Student: What surface does this minibinder cover on its target, a DUF771 domain-containing protein from Staphylococcus?

The target sequence is: MIDLVNLDALNKLIDSRILEKLTENIDKEEISTWWDIDDLKRECKKGRQWCIDMLNYPPFKEELKELNIVYYPTANREGYSMIADKMKEWLVKNHSRIRASARTFRAN

The starting binder is: SRRERHRLQIMIHNARNEIPELKKEIAKNKKLLKGTSSPAEREEIQQIIILLFMTLGRLMEIKGKLMEELEETIEEEEKEEAEEEQ

The two are predicted to dock like this:
Amino acid sequence: MIDLVNLDALNKLIDSRILEKLTENIDKEEISTWWDIDDLKRECKKGRQWCIDMLNYPPFKEELKELNIVYYPTANREGYSMIADKMKEWLVKNHSRIRASARTFRAN
Amino acid sequence: SRRERHRLQIMIHNARNEIPELKKEIAKNKKLLKGTSSPAEREEIQQIIILLFMTLGRLMEIKGKLMEELEETIEEEEKEEAEEEQ
Repeated sequence: MIDLVNLDALNKLIDSRILEKLTENIDKEEISTWWDIDDLKRECKKGRQWCIDMLNYPPFKEELKELNIVYYPTANREGYSMIADKMKEWLVKNHSRIRASARTFRAN
Repeated sequence: SRRERHRLQIMIHNARNEIPELKKEIAKNKKLLKGTSSPAEREEIQQIIILLFMTLGRLMEIKGKLMEELEETIEEEEKEEAEEEQ
């Protein structure tokens, strides 16, 4: 109630809290290395499209989003962003699943 | 820069996830208001709803600004790549 009189100050407080929330996982991460799709290409030793197809295979996409490993582009030529160490670990743990699924996600 | 691009993408992602959570909180408080008869309690709930709507509006504006910054960052990266090919 009492802060409605100073809307500029209230908006600045709201903006500050929003920015803290939006950067919370960035500032807390001890992992400093970020990958784009070219980094993933080099790690998998596969073509760019192969990597994109793998990342967008629905079982993998759902899992990688849930684990906050891969941040998917939404529009406007956004690229992929992923936490390097977590993605390396996921690739190792899921090597067999990836090989077994490749015919399916490559069928496009 | 690449680091700046990644930071912006993550912030936009977090904003995208937070918007539906705010909408859920607004709906929760509107339902609570319907079930509340005390004038003092109703006023408190109404002030919470107002603040949540203000927060949602600011979040959507911030997300829009972040998306504009991301587009500028991508354009700067593309310009730098073109100049390096010379």

Tutor: It covers a hydrophobic helical face, including target Ile14, Ile18, Leu22 and Ile26, and loops bearing Trp34 and Tyr71. The binder's first helix reaches from Leu22 to those loops, while its second lies along Ile14 and Ile18. All structures and outcomes here are computed predictions, plausible but not verified by experiment.

Student: What does R7F, in the first helix, do in the opening round?

Tutor: It ranks lower. Binder Arg7 only grazes target Thr23, Ile26 and Asp27, while phenylalanine settles against Ile26. That packing may not repay the loss of a positive charge near Asp27. The starting design remains the reference, the best so far and the basis for the next edit.

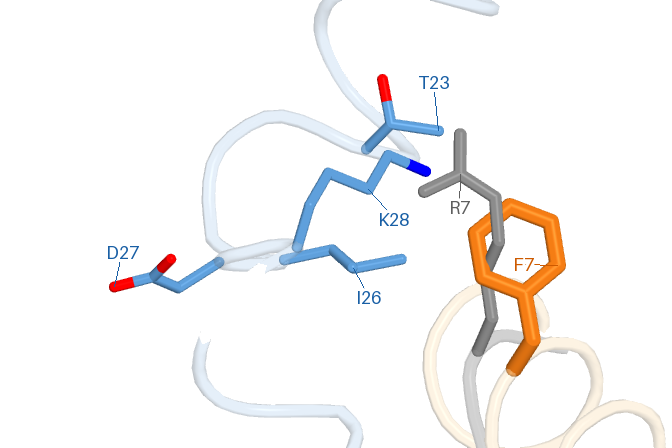
R7F near target Thr23, Ile26 and Asp27, with the old side chain gray, the new one orange and target residues blue. Dashes in these pictures mark polar contacts in a single prediction; only those that persist from model to model count as bonds in the text.

Student: How about H6N+H13Q+E75A?

Tutor: This ranks higher and becomes the reference. In the first helix, Gln13 keeps histidine's contact with target Tyr71, adds Lys65, and hydrogen bonds to the backbone of Val70 and Tyr72. Its amide can both donate and accept, which suits exposed loop backbone. Binder Asn6 retains target Trp34 but lets go of Asp36 and Ser81, and Ala75, in the second helix, just brushes target Arg77. Gln13 is a plausible contributor, though the edits aren't separated.

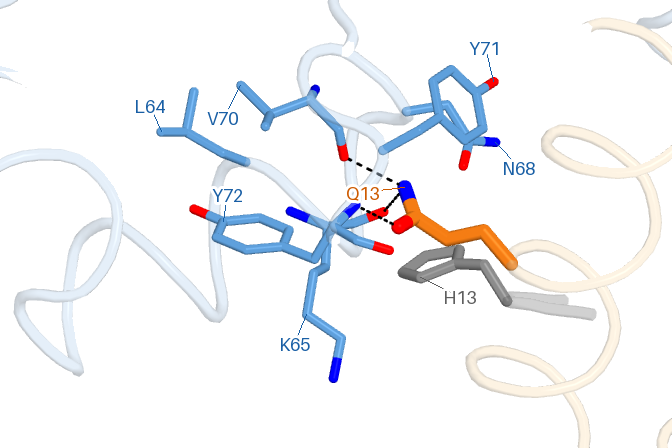
H13Q beside target Lys65, Val70, Tyr71 and Tyr72.

Student: What comes of R5K+N17Q+G57S?

Tutor: It ranks far worse. Binder positions 5 and 57 have no lasting target contact before or after. At 17, glutamine keeps asparagine's hydrogen bond to the target's Lys65 backbone but drops the one to Asn68. Nearby, binder Gln13 leaves Lys65 and binder Arg16 loses its bond to target Tyr72. No single edit can be blamed.

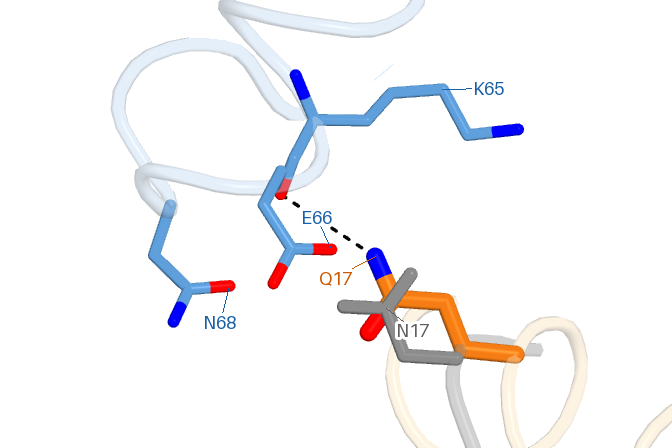
N17Q with target Lys65, Glu66 and Asn68.

Student: And N6H+I10F+Q13H?

Tutor: That is computed to be unfavorable. Binder His6 regains target Ser81, and Phe10 reaches more of the target's Asn68 to Tyr71 stretch than isoleucine does. However, binder His13 bonds to target Lys65 and Asn68 in place of the Val70 and Tyr72 backbone. Touching more residues need not mean a better fit.

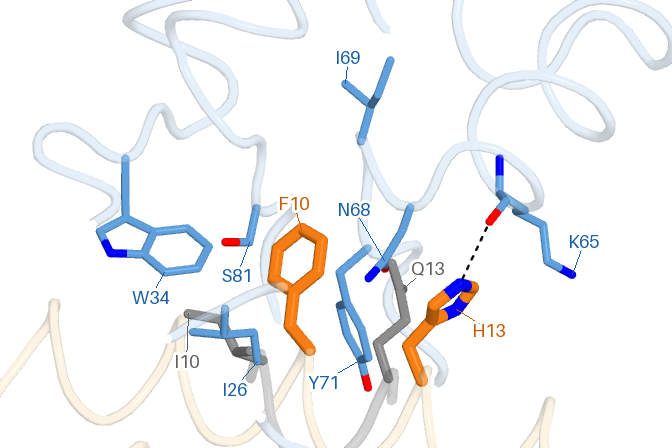
I10F+Q13H among target Ile26, Trp34, Lys65, Asn68 and Tyr71.

Student: Q13T+R58N changes both helices. How does it fare?

Tutor: It ranks much lower. Binder Thr13 rests on target Tyr71 without the backbone bonds, probably for lack of reach. In the second helix, Asn58 hydrogen bonds to target Asn11 and Asp15, but gives up arginine's salt bridge to Asp15 and its contact with Ile18. Either edit could matter.

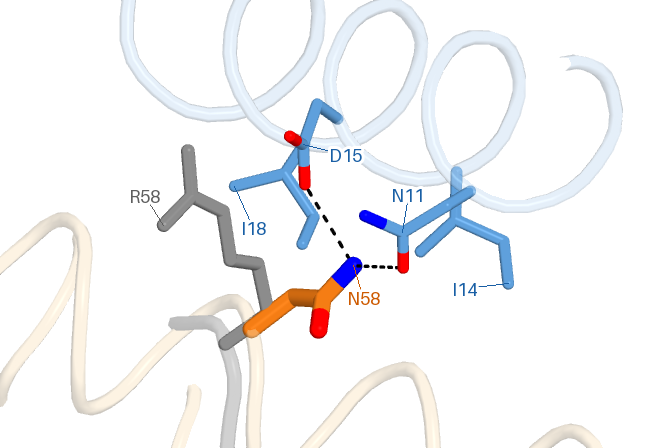
R58N facing target Asn11, Ile14, Asp15 and Ile18.

Student: What about aromatics there, Q13F+R58Y?

Tutor: The pair is predicted to be strongly deleterious. The binder can't be placed reliably, so its new contacts are unknown. Chemically, phenylalanine cannot make glutamine's side-chain hydrogen bonds, and tyrosine has no positive charge for target Asp15.

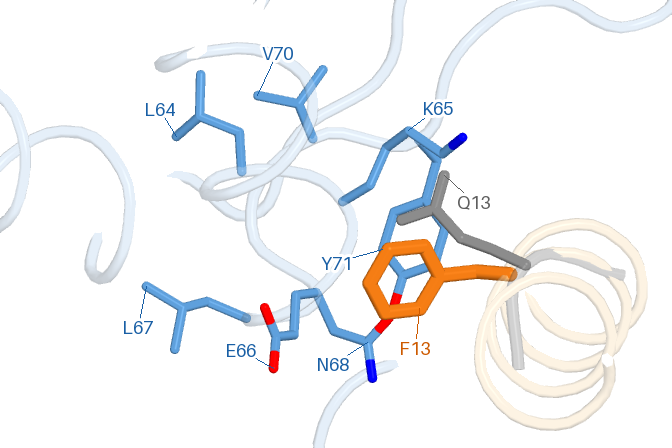
Q13F, superimposed on the reference pose, near target Lys65, Val70 and Tyr71.

Student: Where does N6D+L59R land?

Tutor: Far lower, again with no dependable placement. In the reference, binder Asn6 touches target Trp34, and binder Leu59 lies against target Ile18 and Leu22. Both edits bring charge to largely nonpolar partners, which may carry a heavy cost in shedding water.

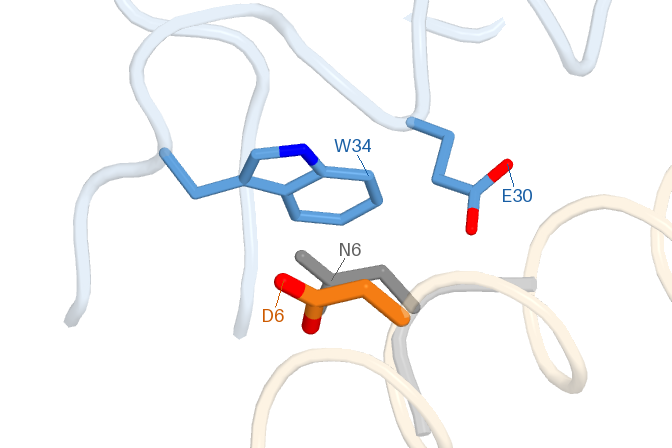
N6D, overlaid on the reference pose, with target Glu30 and Trp34.

Student: What happens with Q13N+N17S?

Tutor: This round ranks much worse. Binder Asn13 hydrogen bonds to target Tyr71 instead of the Val70 and Tyr72 backbone. Binder Ser17 holds target Asn68 but loses the Lys65 backbone. Both side chains are shorter, suggesting that reach matters here as well as polarity.

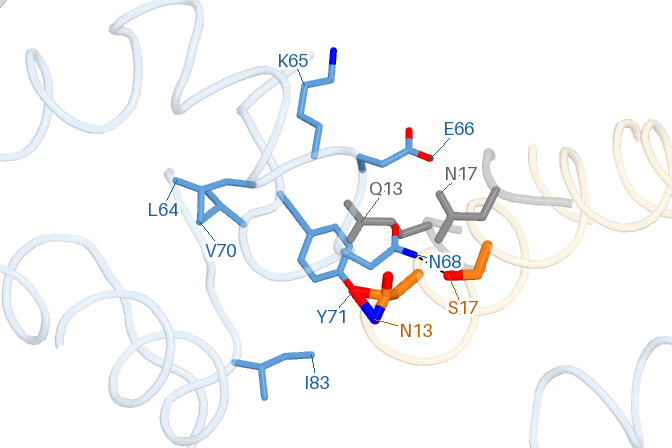
Q13N+N17S alongside target Lys65, Asn68, Val70 and Tyr71.

Student: And R7V+M11L?

Tutor: It ranks worse. Binder position 7 moves from target Ile26 to Glu30, a poor chemical partner for valine. Binder Leu11 meets target Leu22, Thr23 and Ile26, just as methionine does. Losing Ile26 at position 7 may hurt, but a poorer fit of branched leucine can't be excluded.

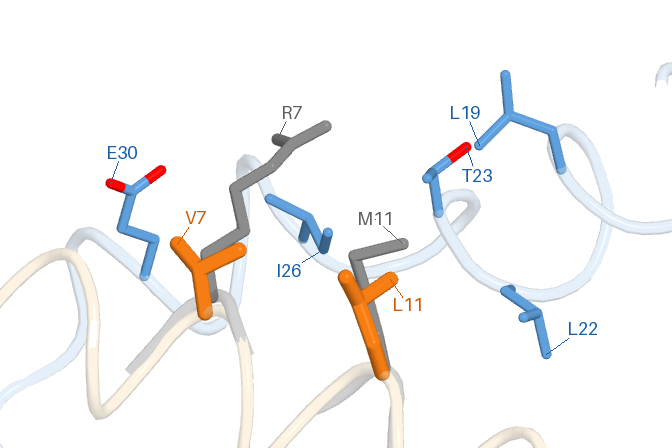
R7V+M11L near target Leu22, Thr23, Ile26 and Glu30.

Student: R16E reverses a charge in the first helix. What follows?

Tutor: It is predicted to be beneficial, and Glu16 joins the reference. Arginine there bonds to the target's Tyr72 backbone and leans on Thr74, whereas glutamate forms a salt bridge with target Lys65. As this edit stands alone, the gain is its own, plausibly from matching that lysine's charge.

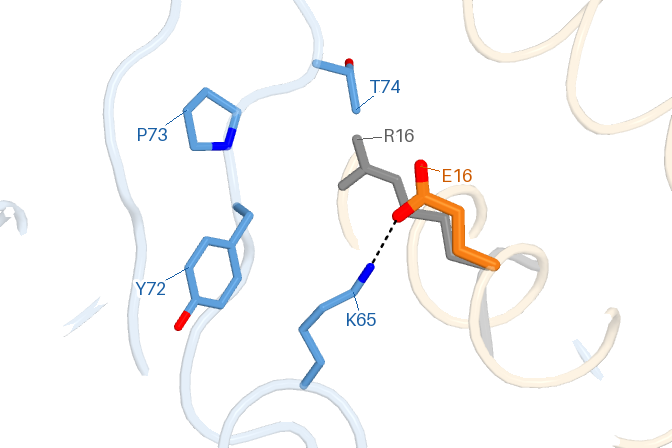
R16E with target Lys65, Tyr72 and Thr74.

Student: How does Q9N+Q13I compare?

Tutor: It ranks far lower. Binder position 9 exchanges target Glu78 for hydrogen bonds to Gly79 and Ser81. Binder Ile13 still touches target Tyr71, but its side chain cannot bond to backbone, and the salt bridge from Glu16 disappears. New salt bridges from the binder's N-terminal end to target Asp36 and Asp39 evidently don't compensate.

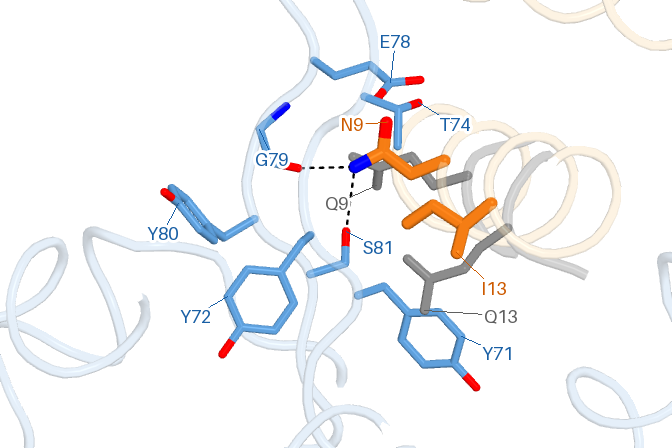
Q9N+Q13I beside target Tyr71, Glu78, Gly79 and Ser81.

Student: What is the outcome for I10M+E71V?

Tutor: It is computed to be highly unfavorable. Binder Met10 keeps isoleucine's partners, target Ile26, Trp34 and Tyr71, and extends to Asn68 and Val70, while neighbouring binder Gln9 loses target Glu78. In the second helix, Val71 forfeits glutamate's salt bridge to target Arg77. The cause could be that lost charge pair, altered packing, or both.

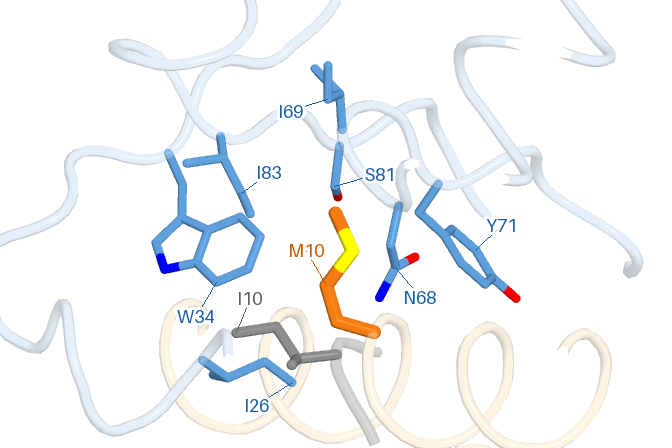
I10M among target Ile26, Trp34, Asn68 and Tyr71.

Student: And M11F+Q13Y+I62H?

Tutor: That ranks far worse, and no trustworthy pose emerges. In the reference, binder Met11 and Ile62 fit against the target helix, the latter at Asp15 and Ile18, while binder Gln13 holds the loop. Rigid rings might crowd these sites, but there are no new contacts to confirm that.

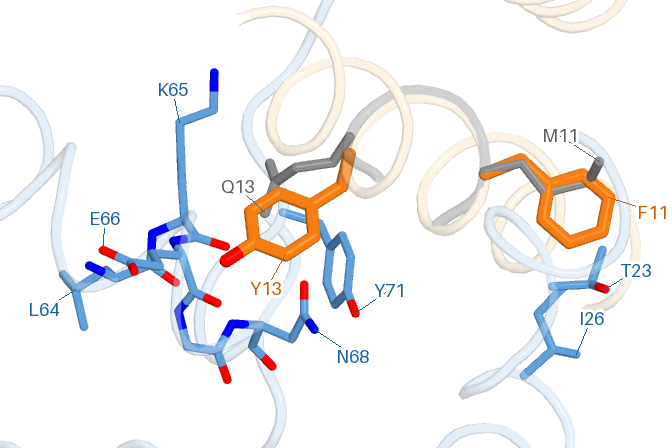
M11F+Q13Y, laid onto the reference pose, near target Thr23, Ile26, Lys65 and Tyr71.

Student: What does N6H+Q13H+N17Q give?

Tutor: A much lower rank. Binder His6 adds a hydrogen bond to target Ser81, but of glutamine's partners, His13 retains only target Tyr71. Binder Gln17 merely skims target Lys65, where asparagine bonds to the backbone, and Glu16 loses its salt bridge. The modelled hold on this region seems to loosen as a whole.

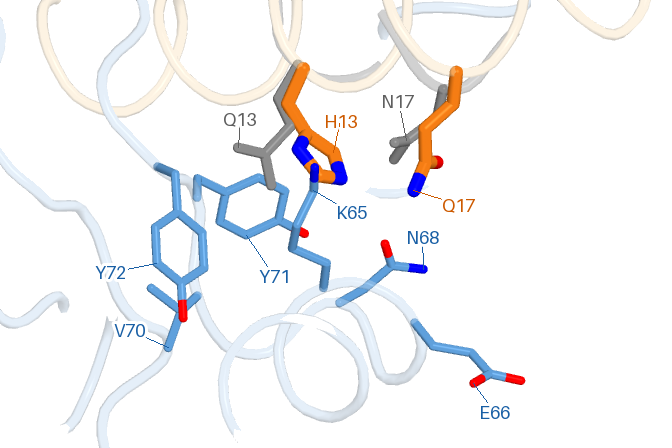
Q13H+N17Q by target Lys65, Asn68, Val70, Tyr71 and Tyr72.

Student: And just N6H+N17Q?

Tutor: This ranks better, so both edits enter the reference. Like the asparagines they replace, binder His6 touches target Trp34 and binder Gln17 bonds to the target's Lys65 backbone, so the contacts don't explain the gain. The previous round differs only by Q13H, which isolates that edit as very costly in this setting.

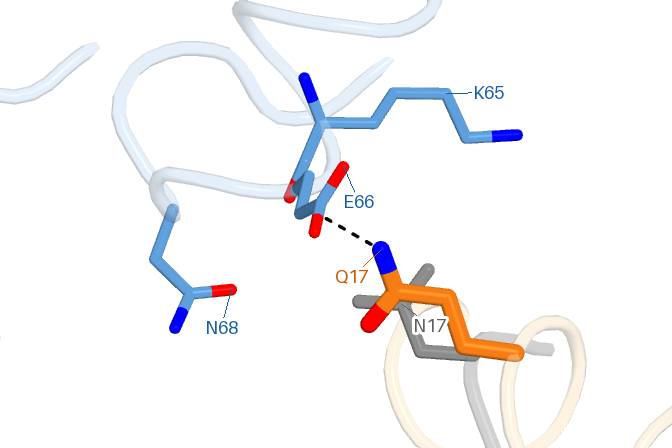
N17Q next to target Lys65, Glu66 and Asn68.

Student: What is the effect of R58V?

Tutor: It is predicted to be strongly deleterious and is not kept. Binder Val58 sits against target Ile14, Asp15 and Ile18, but arginine's salt bridge to Asp15 is gone. Since the asparagine and tyrosine variants also lack the charge, I infer that neither packing nor neutral hydrogen bonds replace it.

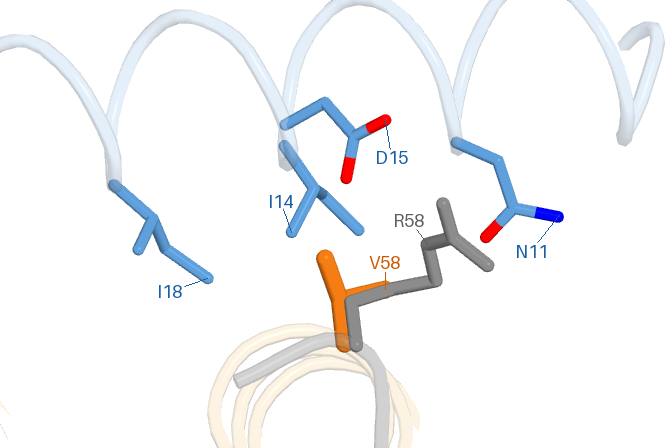
R58V opposite target Ile14, Asp15 and Ile18.

Student: Which design is best overall?

Tutor: The one carrying H13Q+R16E+N17Q+E75A, with position 6 back at histidine. It ranks far higher than the start, and its interface is predicted with confidence.

Its sequence is: SRRERHRLQIMIQNAEQEIPELKKEIAKNKKLLKGTSSPAEREEIQQIIILLFMTLGRLMEIKGKLMEELEETIAEEEKEEAEEEQ

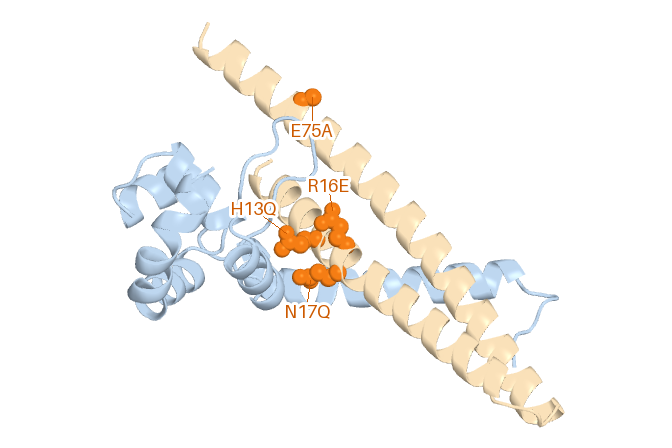
The whole final complex, with the target pale blue, the binder pale orange and side chains that differ from the start as orange spheres.

Student: So what does this target want from a binder?

Tutor: The predictions favor precisely placed polar groups around a hydrophobic centre. The clearest cases are binder Gln13 for the target's Val70 and Tyr72 backbone, Glu16 for target Lys65, and Arg58 for target Asp15. Binder His6 against target Trp34 and an amide at 17 for the Lys65 backbone also fit, though their separate effects are unknown.

In the centre, the favored design keeps aliphatic or methionine side chains: binder Ile10 against target Ile26, Trp34 and Tyr71, and binder Met11, Leu59 and Ile62 along the target helix. Those positions change only alongside others, so the evidence is weaker. The predictions argue against added rings or charge in that centre, against a neutral residue at 58, and against shorter, branched or aromatic replacements for glutamine at 13.